Side-chain changes in a minibinder against a barstar family protein

The target is a barstar family protein from Actinomycetes: MWLALVRDSGCGPSRPVQPPGRTFHLDGRHATEAAGFWCALGEAVNGPGGYFGCNLDALDDCLGGGFGATAPFTLAWHASHVARRHLGNLISPWDGRFHNYFDKILKVFADHRIEVLLR

The starting binder, which serves as the first template: SAEDRRFRAVLIRSLRAAEALRRAGNPQLEETFRFLIANLVDSLDRGNRRQARVFARHLNALHYSVFGN

Folding the sequences together gives this model.
Amino acid sequence: MWLALVRDSGCGPSRPVQPPGRTFHLDGRHATEAAGFWCALGEAVNGPGGYFGCNLDALDDCLGGGFGATAPFTLAWHASHVARRHLGNLISPWDGRFHNYFDKILKVFADHRIEVLLR
Amino acid sequence: SAEDRRFRAVLIRSLRAAEALRRAGNPQLEETFRFLIANLVDSLDRGNRRQARVFARHLNALHYSVFGN
Repeated sequence: MWLALVRDSGCGPSRPVQPPGRTFHLDGRHATEAAGFWCALGEAVNGPGGYFGCNLDALDDCLGGGFGATAPFTLAWHASHVARRHLGNLISPWDGRFHNYFDKILKVFADHRIEVLLR
Repeated sequence: SAEDRRFRAVLIRSLRAAEALRRAGNPQLEETFRFLIANLVDSLDRGNRRQARVFARHLNALHYSVFGN
């Protein structure tokens, strides 16, 4: 019963899994914080309110399949300078050192054969 | 089972988070929670507990990202 109530609330998969070879367009204008980037990425891949990770480990999981996009694909990252500027020198919660979160995002994509077009 | 109780707990907490976000005027993040909730429910309906554990982990990560817990 309870699962049926959740289902009846309109909670369902937002759209079919996308085949490989797609180009997704990320609006980078508001990626001034990590959360802004993750929202923009989720929207790019899965539409408004969509999800495609909320941290680097989650992104790695999503790129393994089952979250809406099938690797390999192309990510056209518009206004990518915003994230480069704001995420390029963050303090790591794990060791307290400054790190380039923007570069770490790019590395996760590259590890999964995602071509990222920085625009 | 213990795992079933864990799934139910994740679903309840995530639905409360979605409602709180709706009331706070954040419909985009509310929809993000509902997207993951729907996928967890679908996985459980299909009997795919491995996939259900994946979505539950992502719901927990998102909750921590938004609420700090």

All structures and binding effects here are computed rather than measured.

Problem: Weaker or stronger: the binder with glutamate in place of Gln28, in its second helix?

Solution: Weaker, by prediction. Gln28 only grazes the target's Glu43 and Gly49. Glutamate is similar in size but brings a negative charge close to Glu43, and repulsion is the likely cost. Binder Val41 also loses contact with target Leu3. The template stays as it is.

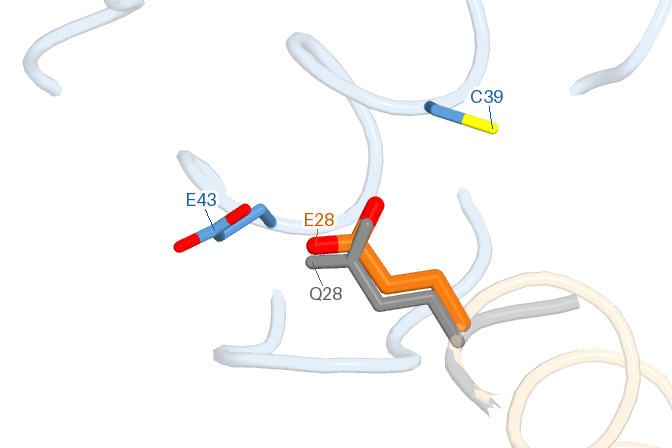
Binder Gln28 (old side chain, gray) and glutamate (new, orange), with target Cys39 and Glu43 (blue). Only one of the repeated predictions is pictured each time, with dashes for its possible hydrogen bonds; a bond that most other predictions lack is treated as absent in the text.

Problem: Would tyrosine in place of Thr32, in the second helix, be a step backward for this binder?

Solution: Yes, predicted binding worsens greatly. Thr32 hydrogen-bonds to the backbone of target Gly49, partly through its own backbone, and rests against target Tyr51. With tyrosine, the binder cannot be placed reliably. Backbones this close probably leave no room for a large ring, and the template keeps threonine.

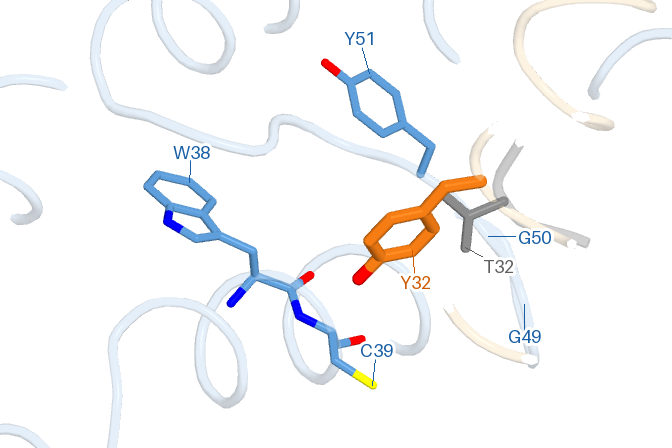
Tyrosine in place of binder Thr32, with target Trp38, Cys39, Gly49, Gly50 and Tyr51.

Problem: Is leucine in place of His58, in the binder's third helix, likely to harm binding?

Solution: Yes, it is predicted to be very harmful. His58 hydrogen-bonds to target Tyr51 and Asp61 while nestling against both, along with Ala58 and Phe67. The leucine variant has no dependable bound arrangement. Leucine offers neither a flat ring nor side-chain hydrogen bonds, which may be why. Histidine stays.

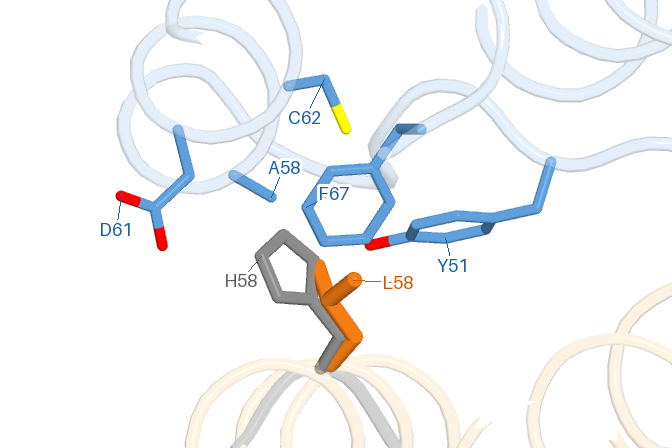
Leucine in place of binder His58, overlaid on the template's pose, with target Tyr51, Ala58, Asp61, Cys62 and Phe67.

Problem: Do valine in place of Ile12 and proline in place of Leu62, in the binder's first and third helices, together strengthen or weaken the complex?

Solution: They do neither, as modelled. Valine gives up Ile12's faint contact with target Trp2. Leu62 lies against target Cys54, whereas proline makes a backbone hydrogen bond to target Asn55. Elsewhere, binder Asp4 and Phe7 reach Trp2, and binder Gln28 meets target Cys39, but binder Thr32 loses its hydrogen bonds to target Gly49, and binder Asp45 its salt bridge to target Arg7. Gains and losses may cancel, and neither change is kept.

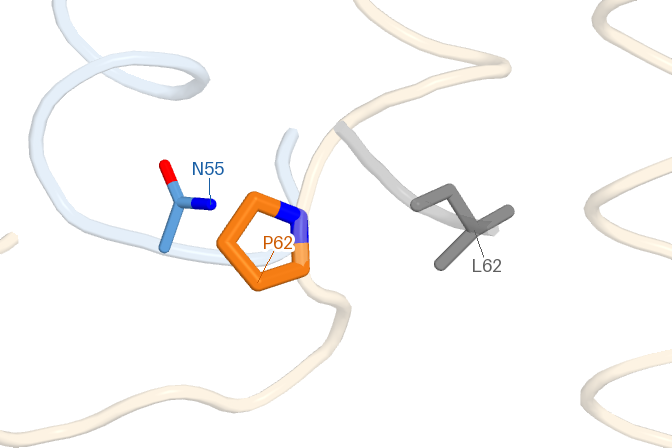
Proline in place of binder Leu62, with the template overlaid on the new pose, beside target Asn55.

Problem: Weaker or stronger: the binder with alanine in place of Glu31, in its second helix?

Solution: Much stronger, by prediction. Both residues sit against target Gly49, so that contact needs no long side chain. Nearby, binder Arg34 gains a hydrogen bond between its backbone and that of target Gly12. Removing a carboxylate, which is costly to strip of water, may let the helix settle against the target's loops. This variant becomes the template.

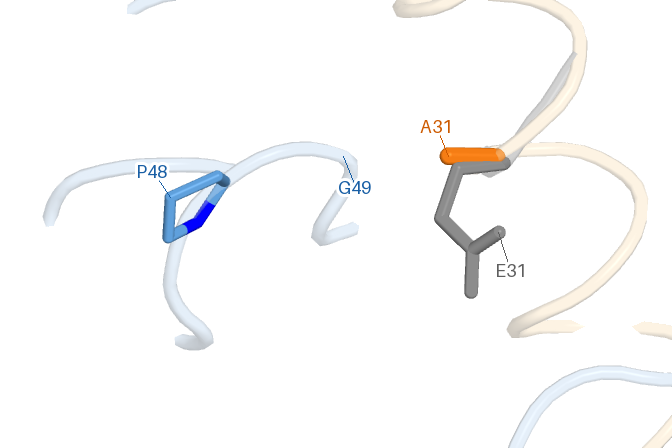
Alanine in place of binder Glu31, with target Pro48 and Gly49.

Problem: Would serine in place of Leu36, in the second helix, set this binder back?

Solution: Yes, computed binding worsens sharply. Leu36 leans on target Tyr51, while the serine variant yields no trustworthy model of the complex. A small polar side chain presumably cannot cover the ring as leucine does. The change is dropped.

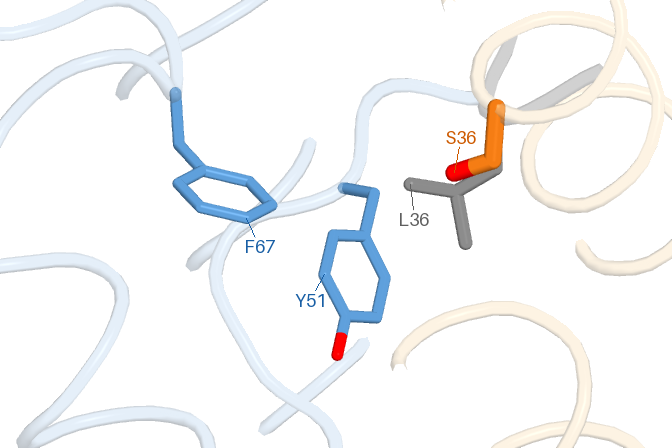
Serine in place of binder Leu36, overlaid on the template's pose, with target Tyr51 and Phe67.

Problem: Is methionine in place of Arg8, in the binder's first helix, likely to harm binding?

Solution: No, it is expected to be neutral. Arg8 lies against target Trp2, and methionine finds no lasting partner. Binder Arg34, Val41 and Leu44 also lose contacts with target Gly12, Arg7 and Leu3, respectively. These seem dispensable, so the Gly12 bond alone is unlikely to explain the gain from Ala31. The template is unchanged.

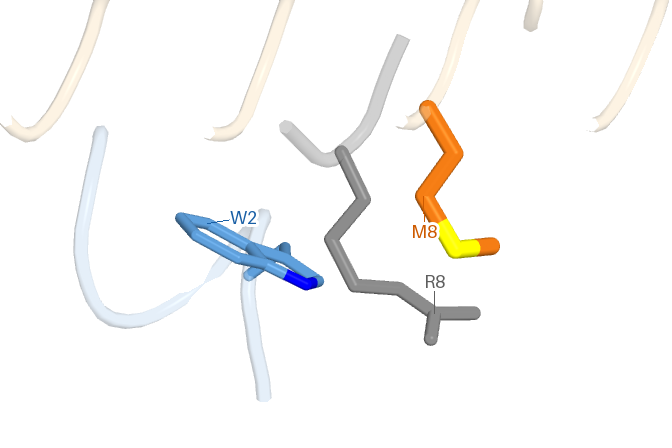
Methionine in place of binder Arg8, with target Trp2.

Problem: Does tryptophan in place of the binder's His58 strengthen or weaken the complex?

Solution: It weakens the modelled complex greatly, leaving no convincing placement on the target. Tryptophan is aromatic and can donate a hydrogen bond, but is probably too large for histidine's niche among target Tyr51, Ala58, Asp61 and Phe67. Taken with the leucine step, this suggests that both size and polarity matter. His58 remains.

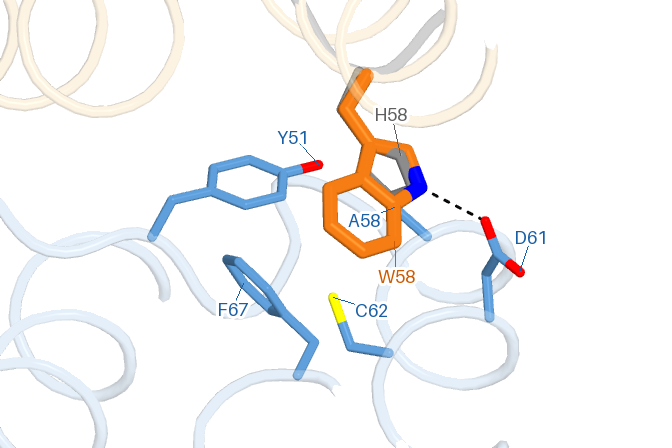
Tryptophan in place of binder His58, with target Tyr51, Ala58, Asp61, Cys62 and Phe67.

Problem: Is tryptophan in place of the binder's Leu36 likely to harm binding?

Solution: Yes, the predicted harm is large. Where leucine fits against target Tyr51, tryptophan leaves the binder's position uncertain. Since serine also fares badly, the site appears to need a nonpolar side chain of moderate size. The template keeps leucine.

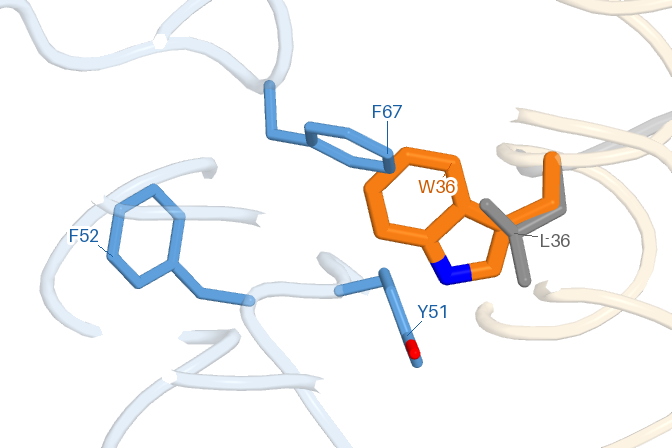
Tryptophan in place of binder Leu36, overlaid on the template's pose, with target Tyr51, Phe52 and Phe67.

Problem: Weaker or stronger: the binder with glutamate in place of Ile12 in its first helix and lysine in place of Arg34 in its second?

Solution: Stronger, as computed. Neither residue at position 12 holds a contact with the target. Arg34 hydrogen-bonds to the target backbone at Gly10 and Gly12, whereas lysine bonds to the backbone of Ser9 and lies along Cys11 in the same loop. Binder Asp4 and Phe7 now meet target Trp2, and binder Arg8 shifts from Trp2 to Leu5, while binder Val41 and Leu44 lose target Arg7 and Leu3. Lysine may suit the loop better, but this step cannot separate the two changes. Both enter the template.

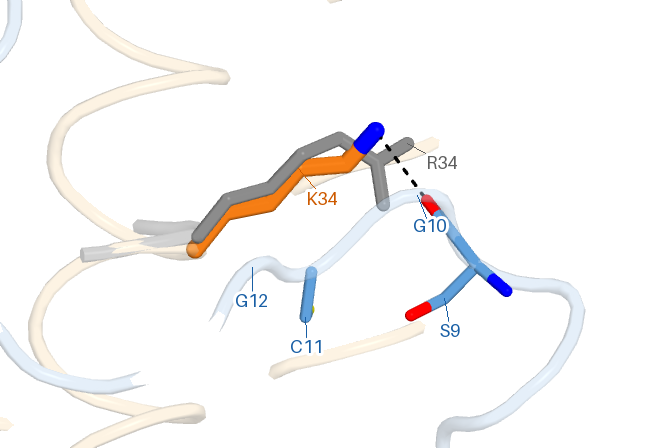
Lysine in place of binder Arg34, with target Ser9, Gly10, Cys11 and Gly12.

Problem: Would tyrosine in place of Phe35, in the second helix, be a step backward for this binder?

Solution: Yes, predicted binding worsens. Both rings press against target Asn46, Gly50 and Tyr51. Tyrosine adds a hydrogen bond to Asn46, while binder Arg8 loses target Leu5. The contacts do not clearly explain the result, though burying a hydroxyl may cost more than its bond repays. Phenylalanine stays.

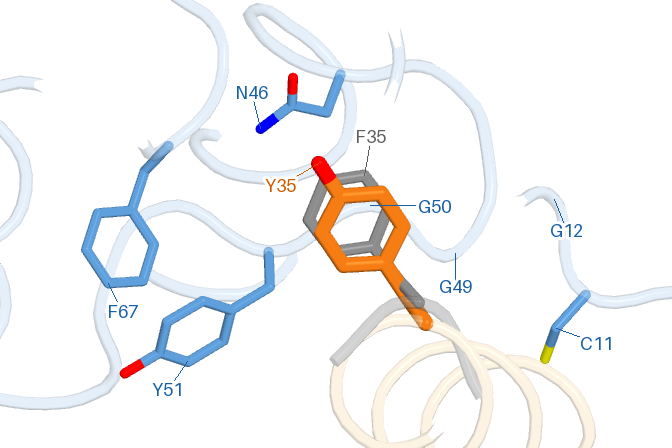
Tyrosine in place of binder Phe35, with target residues including Asn46, Gly50 and Tyr51.

Problem: Is arginine in place of Val54, in the binder's third helix, likely to harm binding?

Solution: No, it is predicted to help. Valine simply touches target Phe67. Arginine keeps that contact, forms a salt bridge with target Asp61 and hydrogen-bonds to the target backbone at Asp61 and Gly65. Its long stem and positive tip seem well matched to a ring beside an acid. Binder Gln51 also gains a hydrogen bond to target Gly66, although binder Asp45 loses one to target Trp2 and binder Arg8 eases away from target Leu5. Arg54 joins the template.

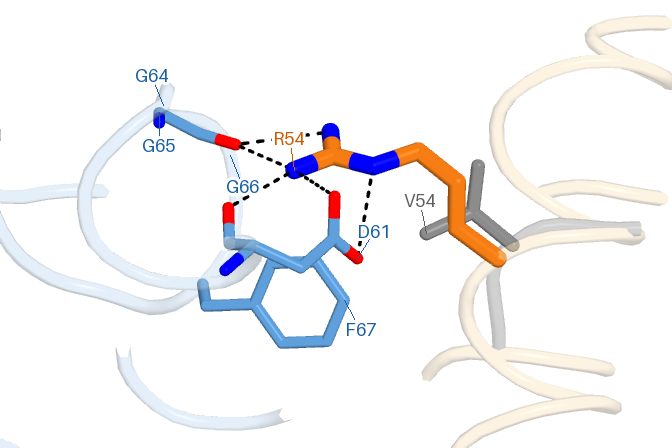
Arginine in place of binder Val54, with target Asp61, Gly64, Gly65, Gly66 and Phe67.

Problem: Does valine in place of Ala61, in the binder's third helix, strengthen or weaken the complex?

Solution: It does neither, by prediction. Alanine just brushes target Cys54 and Asn55, and valine makes fuller contact with Cys54. The added nonpolar surface apparently counts for little here, and the template keeps alanine.

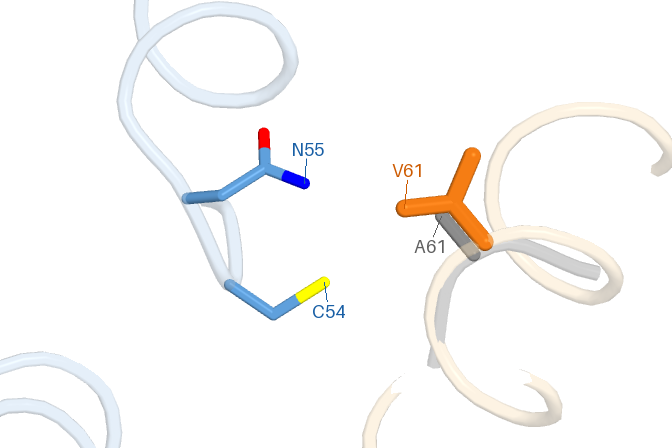
Valine in place of binder Ala61, with target Cys54 and Asn55.

Problem: Weaker or stronger: the binder with isoleucine in place of Arg8 and lysine in place of Ala31?

Solution: Neither, as modelled. Isoleucine firms up a marginal contact with target Trp2, and lysine does the same with target Gly49. Meanwhile, binder Lys34 loses its bond to target Ser9, and binder Asp42 its packing against target Ser14. Tolerance of lysine hints that the trouble with Glu31 is charge rather than length, though the paired change leaves doubt. Neither is adopted.

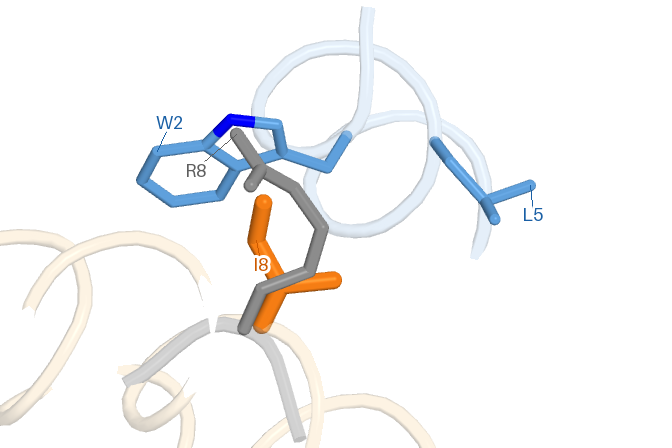
Isoleucine in place of binder Arg8, with target Trp2 and Leu5.

Problem: Would glutamate in place of Arg8 set this binder back?

Solution: No, predicted binding more or less stands still. Arginine only skims target Trp2 and Leu5 in this template, and glutamate settles against Trp2. Even reversing the charge matters little, which suggests a peripheral position. Arg8 remains.

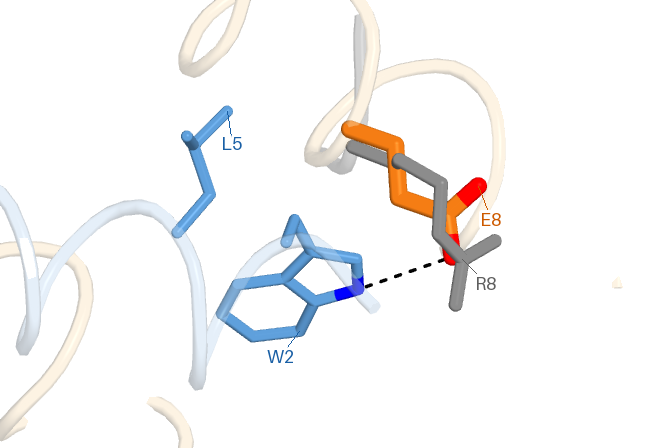
Glutamate in place of binder Arg8, with target Trp2 and Leu5.

Problem: Does tryptophan in place of the binder's Phe35 strengthen or weaken the complex?

Solution: It does neither, as computed. Tryptophan retains the contacts with target Asn46, Gly50 and Tyr51 and extends to Phe67, while binder Asp42 loses its hydrogen bond and packing with target Ser14. A larger ring fits, so tyrosine's drawback is more plausibly its hydroxyl than its bulk. The template keeps phenylalanine.

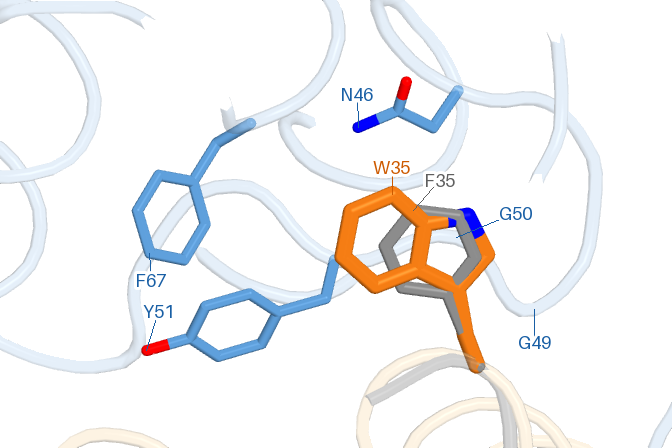
Tryptophan in place of binder Phe35, with target Asn46, Gly49, Gly50, Tyr51 and Phe67.

The best design overall carries Glu12, Ala31, Lys34 and Arg54, and is predicted to bind far better than the start: SAEDRRFRAVLERSLRAAEALRRAGNPQLEATFKFLIANLVDSLDRGNRRQARRFARHLNALHYSVFGN

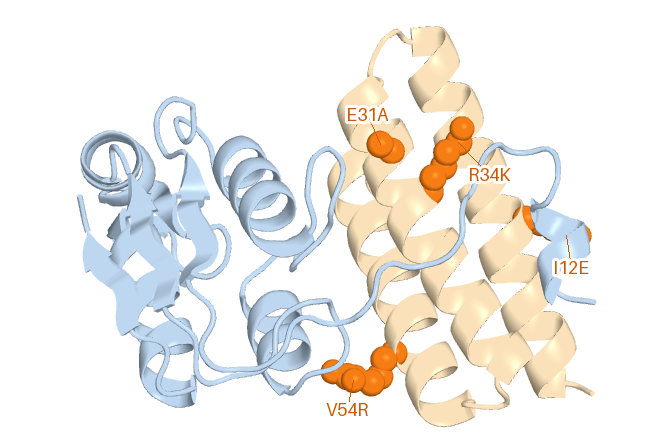
The whole final complex, with the target pale blue, the binder pale orange and side chains that differ from the start as orange spheres.

The predictions favor a binder that fits closely around target Tyr51, with a compact threonine at binder position 32, a medium-sized nonpolar leucine at 36 and a hydrogen-bonding histidine at 58. Phenylalanine or tryptophan serves at 35. Around this core, they favor alanine over glutamate at 31, and arginine at 54 to engage target Asp61, Gly65 and Phe67. Binder Lys34 is favored too, though tested only together with Glu12. Binder positions 8 and 61 appear tolerant.

The predictions argue against acidic side chains at binder positions 28 and 31, tyrosine at 32 or 35, tryptophan at 36 or 58, a small polar residue at 36 and a purely nonpolar one at 58. Near target Tyr51, they reward matching size and polarity over simply adding contacts.